# Shaping a minibinder for a colicin D immunity domain

A lone tryptophan on a loop marks this binding site, which is otherwise built from helices bearing small hydrophobic side chains, a tyrosine and several acids. The target is a colicin D immunity protein domain-containing protein from an unclassified Micromonospora, possibly just one domain of it. The structures here, and every verdict on binding, come from computation rather than measurement.

Target: MELSLTYYREGSREGEEEAVRIMARRLLAQTITPRDLTEWAYKFISWDGTPLADELIALDNAYEYADAVHDGQPYTSTATADIDAEVIGEARRLVGNAAESS

Starting binder, 83 residues: MKLTKEEFKEVVKEIAEEIEKAFKEGNEEEAKRLLKELKEVAKENPEIDPEKWLFVYNIPEDYERTGSEAIAKIYLRLIKELL

Folding the sequences together gives this model.
Amino acid sequence: MELSLTYYREGSREGEEEAVRIMARRLLAQTITPRDLTEWAYKFISWDGTPLADELIALDNAYEYADAVHDGQPYTSTATADIDAEVIGEARRLVGNAAESS
Amino acid sequence: MKLTKEEFKEVVKEIAEEIEKAFKEGNEEEAKRLLKELKEVAKENPEIDPEKWLFVYNIPEDYERTGSEAIAKIYLRLIKELL
């Protein structure tokens, strides 16, 4: 039994906050997509978890709303470019908040 | 108040445009008031295409949790695509 990067198991409040920041870093390193991040936040954190994920979950709703607007039909990535950009911006804020205090 | 489908679209469009104006003017309290109005209109008209209009109902709560004008603007763009 090994905890590789955190003391807390996935699902604990402190583990959730660390996990959100780790996943944000993975997006910024481009190892996952913006929607991968928001889907993760919705599925594994949810509205009942850490409020650090609230913006990501709202952006996952935005992807879901875009799907509904297109009746579930395929659409190009440009149709969600503003959502993608906002997810990337939120990831930067999540990582940067640890460094912003003066 | 109950609206026809076309009346609902017009009311939602007008409210969405007023929210965008409120954001442009920096009037967050007016934006919050208009978002609650949007929710009430959707709540009063539950039979109008509920799968596509469900997110209109949820937008004010998402904004109240996040405080994010940027996310709200994305939602308003998506509303315009429905119209």

The binder meets the target with helices 3 and 4. Each design mutates the best binder so far, the baseline, and is compared with it.

## Design 1: K52Y

Binder Lys52, on helix 3, starts in a salt bridge with target Asp71. Replacing it with tyrosine is predicted to be helpful, and K52Y enters the baseline.

Tyr52 holds no steady contact with the target. Elsewhere, binder Asn58 gains a hydrogen bond to target Tyr65 and binder Tyr75 packs against target Ala58, while binder Phe55 leaves target Val69. The benefit may come from this resettling.

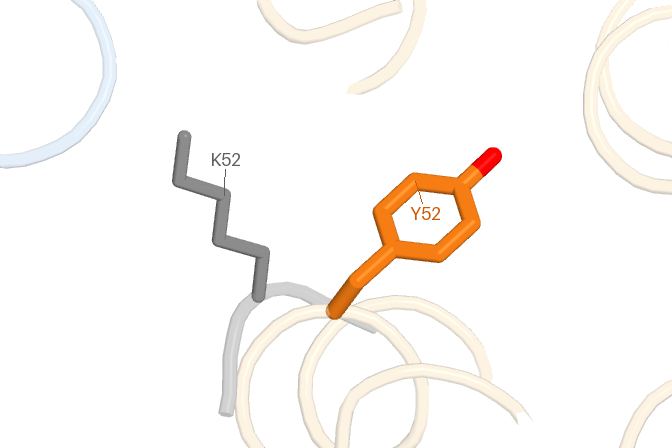
K52Y, with the old binder overlaid on the new pose: old side chains are gray, new ones orange and target residues blue, though none is near enough to appear here. Each close-up shows one of several predicted models, with close polar atoms joined by dashes; only those that persist from model to model count as bonds in the text.

## Design 2: I19L

Binder Ile19, on helix 1, makes no lasting target contact. The swap to leucine brings a predicted loss.

Leu19 also stays clear, yet binder Tyr75, Leu78 and Glu81 lose their packing against target Ala58, Tyr65 and Val69, respectively. Altered packing within the binder may be reaching helix 4.

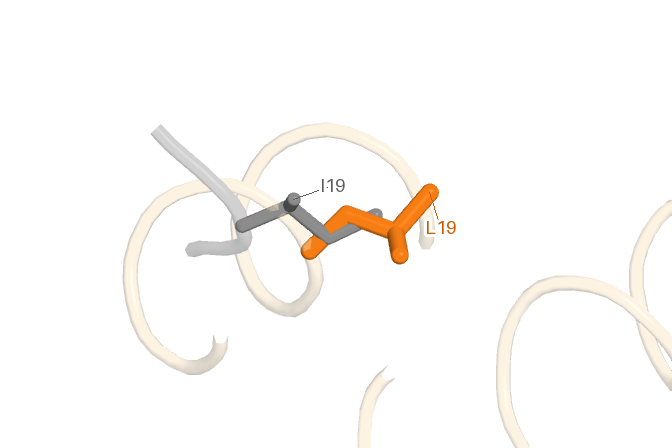
I19L, with no target residue close enough to draw.

## Design 3: E51V and L82Y

Binder Glu51, on helix 3, grazes target Ala68, and Leu82, on helix 4, rests on target Val69. Valine and tyrosine in their places are predicted to be harmful.

Val51 packs against Ala68, Tyr82 keeps Val69, and binder Phe55 regains it. However, binder Leu78 loses target Tyr65 and binder Glu81 loses Val69. The new packing may displace more useful contacts.

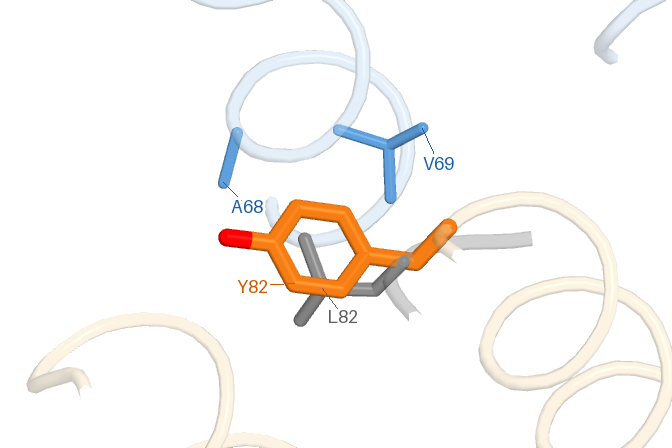
L82Y beside target Ala68 and Val69.

## Design 4: D62L and L78F

Binder Asp62, on helix 3, lies against target Trp47 and hydrogen-bonds to Asn61. Leu78, on helix 4, covers target Ala62, Tyr65 and Ala66. Changing them to leucine and phenylalanine gives a large predicted loss.

The complex cannot be modelled confidently. Leucine cannot supply the side-chain hydrogen bond, and phenylalanine may crowd the alanines, but the effects cannot be separated.

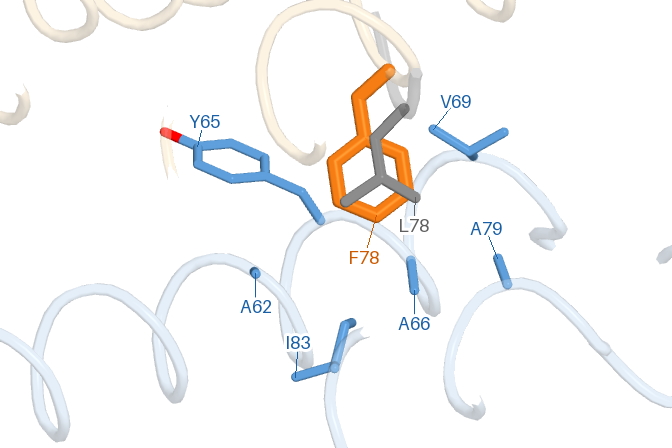
L78F among target Ala62, Tyr65, Ala66 and Val69.

## Design 5: R65M

Binder Arg65, on helix 3, lies along target Trp47 and hydrogen-bonds to its backbone. Methionine here is predicted to be very harmful.

Met65 still packs against the ring, but the hydrogen bond is gone. Hydrophobic contact alone seems insufficient, plausibly because the nearby backbone and target Asp54 favor a polar partner.

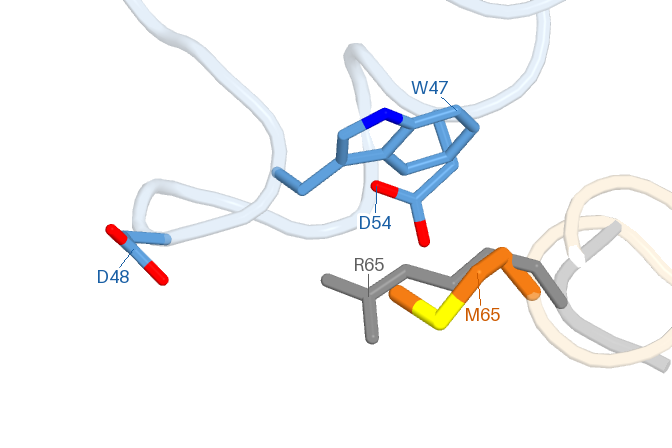
R65M near target Trp47, Asp48 and Asp54.

## Design 6: A16V and N58K

Binder Ala16, on helix 1, has no steady target contact, whereas Asn58, on helix 3, hydrogen-bonds to target Tyr65. Mutating them to valine and lysine yields a predicted loss.

Val16 stays off the interface and Lys58 only brushes Tyr65. Binder Tyr75 also loses target Ala58, and binder Glu81 loses target Val69. The missing hydrogen bond is a plausible cause, though valine may also disturb the fold.

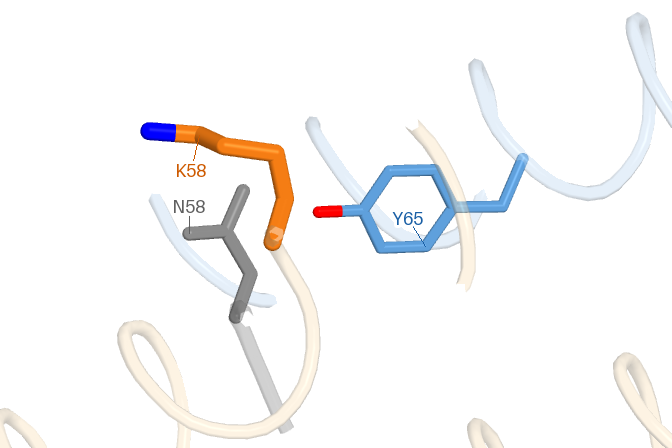
N58K beside target Tyr65.

## Design 7: F55E and R65Y

On binder helix 3, Phe55 packs against target Tyr65, and Arg65 holds the ring and backbone of target Trp47. Glutamate and tyrosine at these positions are predicted to be severely harmful.

No reliable binding arrangement emerges. Glutamate puts a charge where two aromatic rings met, and tyrosine lacks arginine's flexibility and charge. Either could matter.

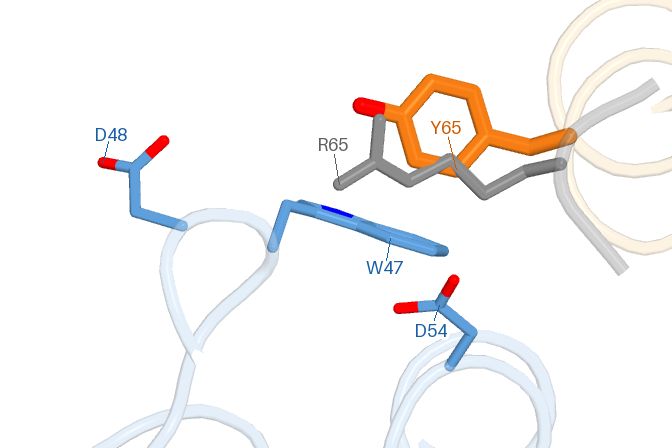
R65Y near target Trp47, Asp48 and Asp54.

## Design 8: R65L and L78W

Leucine replaces binder Arg65, the partner of target Trp47, while tryptophan replaces binder Leu78 over target Ala62, Tyr65 and Ala66. The predicted loss is large.

The binder's placement becomes uncertain. Leucine, like methionine, offers no polar group, and tryptophan may be too bulky for a position so close to the target helix.

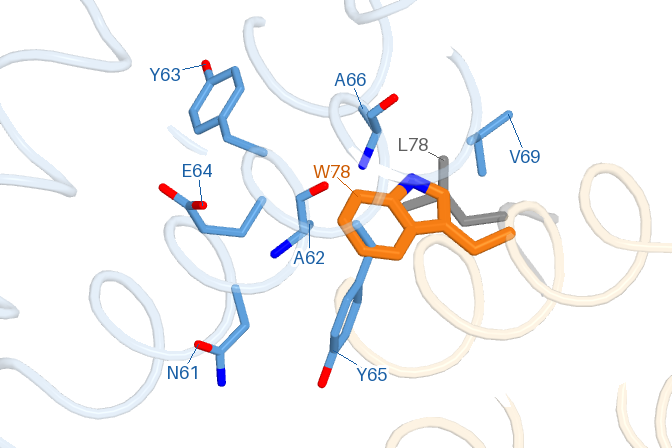
L78W, overlaid on the earlier design's pose, near target Ala62, Tyr65, Ala66 and Val69.

## Design 9: W53S

Binder Trp53 belongs to helix 3 but has no regular contact with the target. Shrinking it to serine is predicted to be harmful.

Ser53 makes no steady contact either, but binder Asn58 loses its hydrogen bond to target Tyr65. In this sequence, removing the large ring may shift how helix 3 sits.

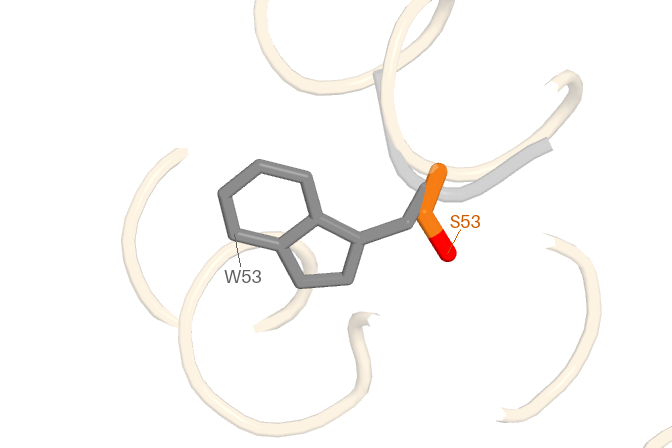
W53S, with no target residue within drawing range.

## Design 10: I19L and E81K

I19L returns, away from the interface, alongside lysine in place of binder Glu81, which rests on target Val69 from helix 4. The pair gives a predicted gain, and both join K52Y in the baseline.

Leu19 stays off the target, and Lys81 keeps the Val69 contact. This binder differs from design 2 only by E81K, which points to the lysine. Its methylenes can cover valine, and its positive charge may suit this acidic target, although no new salt bridge appears.

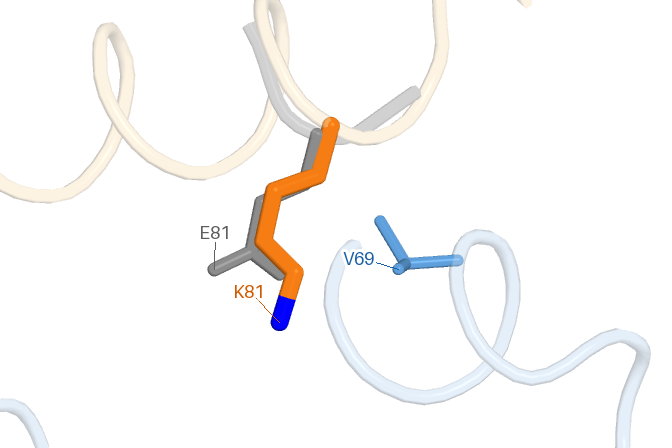
E81K beside target Val69.

## Design 11: W53S and K81E

Binder Trp53, off the interface, becomes serine, and Lys81, against target Val69, reverts to glutamate. A large predicted loss follows.

Ser53 remains out of contact and Glu81 scarcely reaches Val69. Binder Tyr75 loses target Ala58, and binder Leu78 loses target Tyr65. This fits a preference for lysine at 81, though serine may share responsibility.

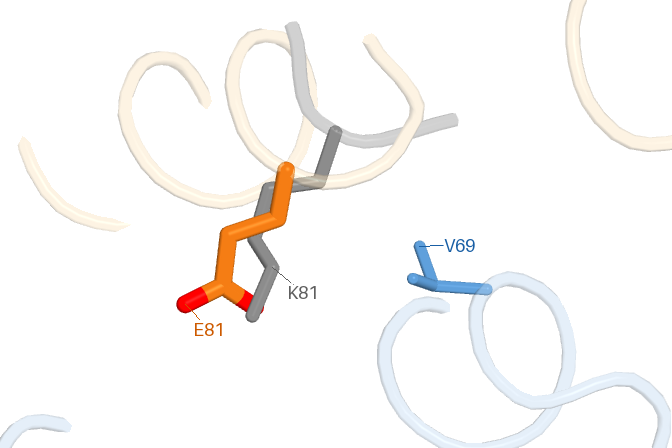
K81E beside target Val69.

## Design 12: R65H

In the current baseline, binder Arg65 packs against target Trp47 without a steady backbone hydrogen bond. Histidine in its place is predicted to be harmful.

His65 touches both Trp47 and target Asp54, so an added contact is no guarantee of improvement. The drop is smaller than with methionine, albeit from a different baseline. Histidine's polarity may partly substitute for arginine, without its reach or dependable charge.

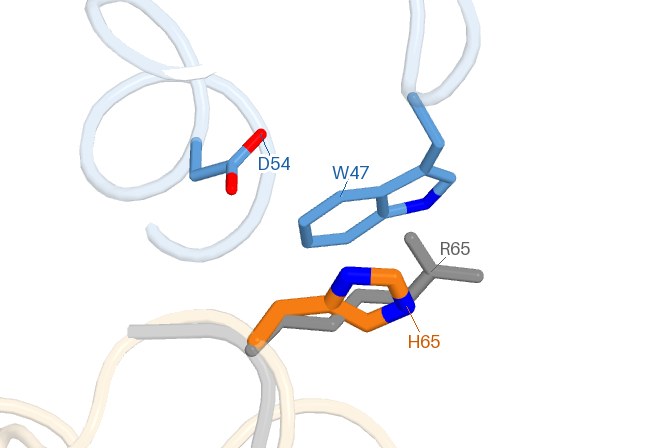
R65H beside target Trp47 and Asp54.

## Design 13: F55Y and L78Q

Binder Phe55 and Leu78 both meet target Tyr65, and Leu78 also covers Ala62 and Ala66. Tyrosine at 55 with glutamine at 78 is predicted to be strongly harmful.

The model finds no trustworthy pose. Both mutations bring polar groups to a hydrophobic patch, where burying them without partners would probably be costly.

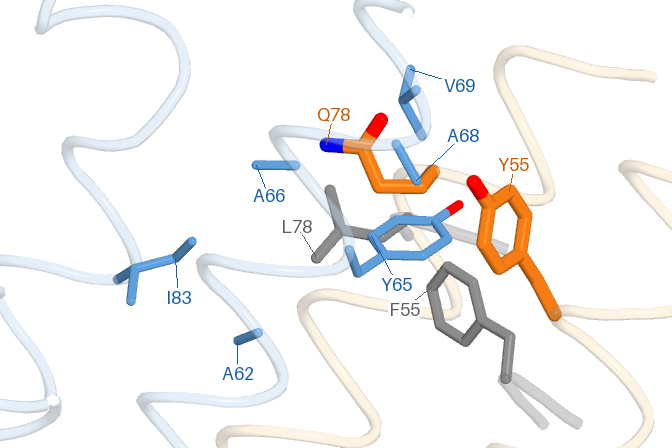
L78Q and F55Y around target Ala62, Tyr65, Ala66 and Val69.

## Design 14: D62I and T66N

Binder Asp62 now touches target Trp47 and Ala58 and hydrogen-bonds to Asn61. Thr66, one turn along, packs against target Asp54 and Glu55. Substituting isoleucine and asparagine produces a steep predicted loss.

The docking is too uncertain to read contacts. Isoleucine forfeits the hydrogen bond, and asparagine lacks threonine's compact branched shape; either may spoil the fit.

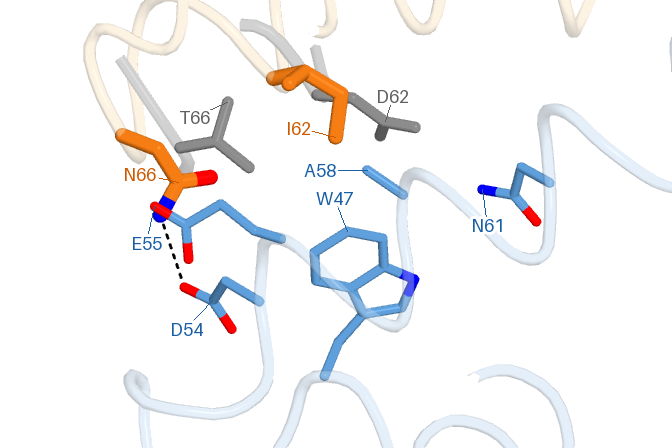
D62I and T66N facing target Trp47, Asp54, Glu55, Ala58 and Asn61.

## Design 15: D62W and R77Y

Tryptophan replaces binder Asp62, the partner of target Asn61. Tyrosine replaces binder Arg77, which reaches from helix 4 to hydrogen-bond with the backbone of target Ala79 and form a salt bridge with Asp82. Together they are predicted to be very harmful.

No dependable complex results. Two charged anchors give way to bulky rings, so lost polar bonds and crowding are both plausible causes.

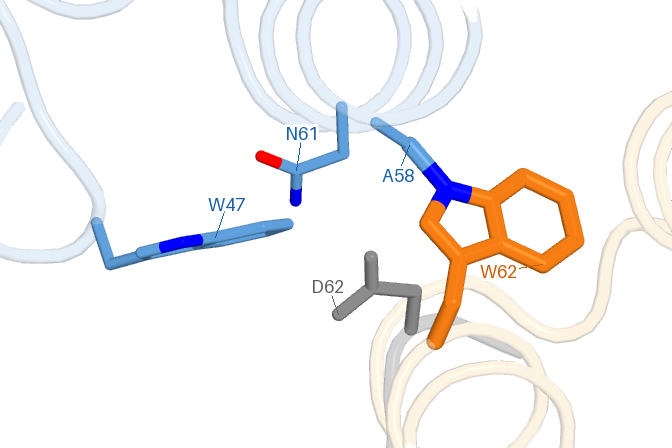
D62W near target Trp47, Ala58 and Asn61.

## Design 16: F55L and Y75D

Binder Phe55 leans on target Tyr65. Binder Tyr75, on helix 4, spans target Ala58, Asn61, Ala62 and Tyr65 and hydrogen-bonds to the Ala58 backbone. With leucine and aspartate in their places, the predicted loss is again large.

The pose is left in doubt. Aspartate is too short to cover the same surface and adds charge there, while leucine removes another aromatic ring. Neither mutation is tested alone.

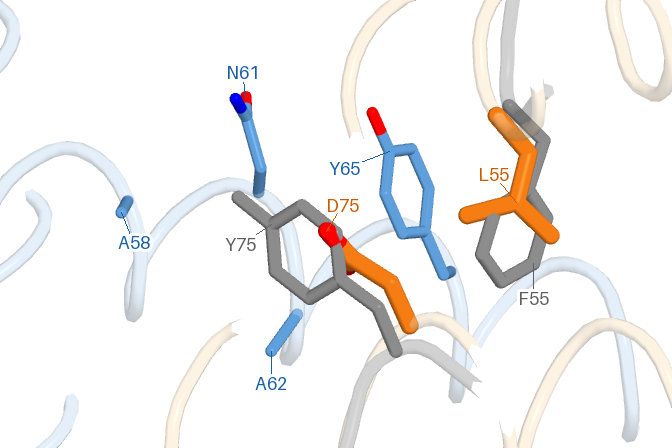
Y75D and F55L, overlaid on the earlier design's pose, with target Ala58, Asn61, Ala62 and Tyr65.

## Design 17: T66R and L78N

Binder Thr66, against target Asp54 and Glu55, becomes arginine, and binder Leu78, over target Ala62, Tyr65 and Ala66, becomes asparagine. This is predicted to be severely harmful.

The binder has no convincing placement. Arginine complements the acids in charge but may not fit, and asparagine gives up leucine's hydrophobic cover.

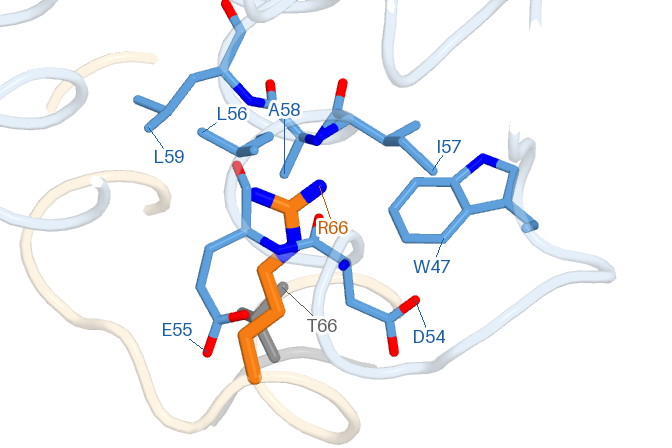
T66R, overlaid on the earlier design's pose, near target Asp54, Glu55, Ala58 and Leu59.

## Design 18: Y52K and W53S

Neither binder Tyr52 nor Trp53 touches the target steadily. Restoring lysine at 52 while placing serine at 53 is predicted to be helpful, and both are kept.

Neither new residue makes a lasting contact, and the original salt bridge to target Asp71 does not return. The contacts do not explain the gain. Since W53S featured in two earlier losses, its effect may depend on the surrounding sequence.

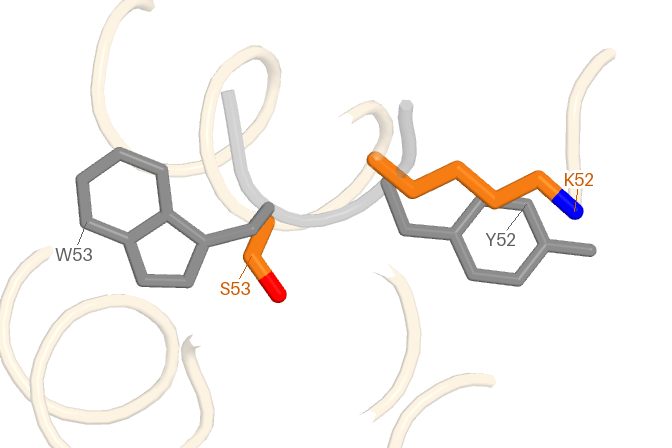
Y52K and W53S, with no target residue near enough to show.

## What this target wants

Design 18 is the best overall, with a confidently modelled interface and a large predicted gain over the start. Its net mutations are I19L, W53S and E81K.

Final binder: MKLTKEEFKEVVKEIAEELEKAFKEGNEEEAKRLLKELKEVAKENPEIDPEKSLFVYNIPEDYERTGSEAIAKIYLRLIKKLL

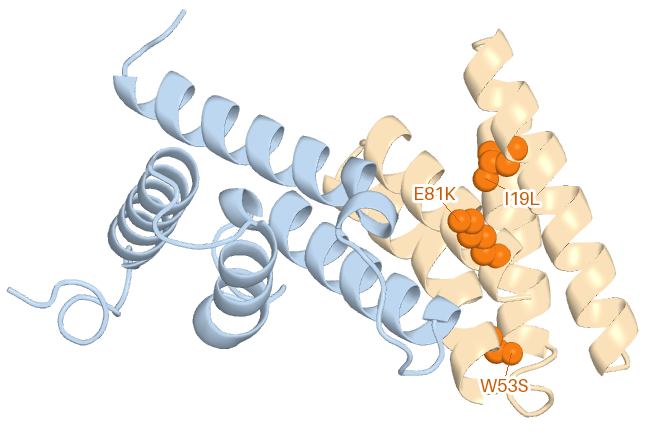
The final complex, with the target pale blue, the binder pale orange and side chains that differ from the start as orange spheres.

The predictions favor hydrophobic cover for the target's Ala58, Ala62, Tyr65 and Ala66, supplied by the binder's aromatic Phe55 and Tyr75 and medium-sized Leu78. Binder Ile71 and Ile74 extend this to target Leu59 and Ile83, and Leu82 covers target Ala68 and Val69. Ile71 and Ile74 are never mutated, so their support is structural only.

Around that patch, the models favor polar partners: binder Asn58 for target Tyr65, Asp62 for target Asn61, Arg77 for target Asp82 and the Ala79 backbone, and compact Thr66 against target Asp54 and Glu55. The clearest predicted preferences are arginine at binder position 65, against target Trp47, and lysine over glutamate at 81, against target Val69.

The predictions argue against nonpolar replacements at binder positions 62 and 65, aromatic or polar ones at 78, and acids at 55 or 75. Apart from position 65, these warnings rest on paired mutations. Changes away from the interface can shift predicted binding either way, so they are best judged in the full sequence.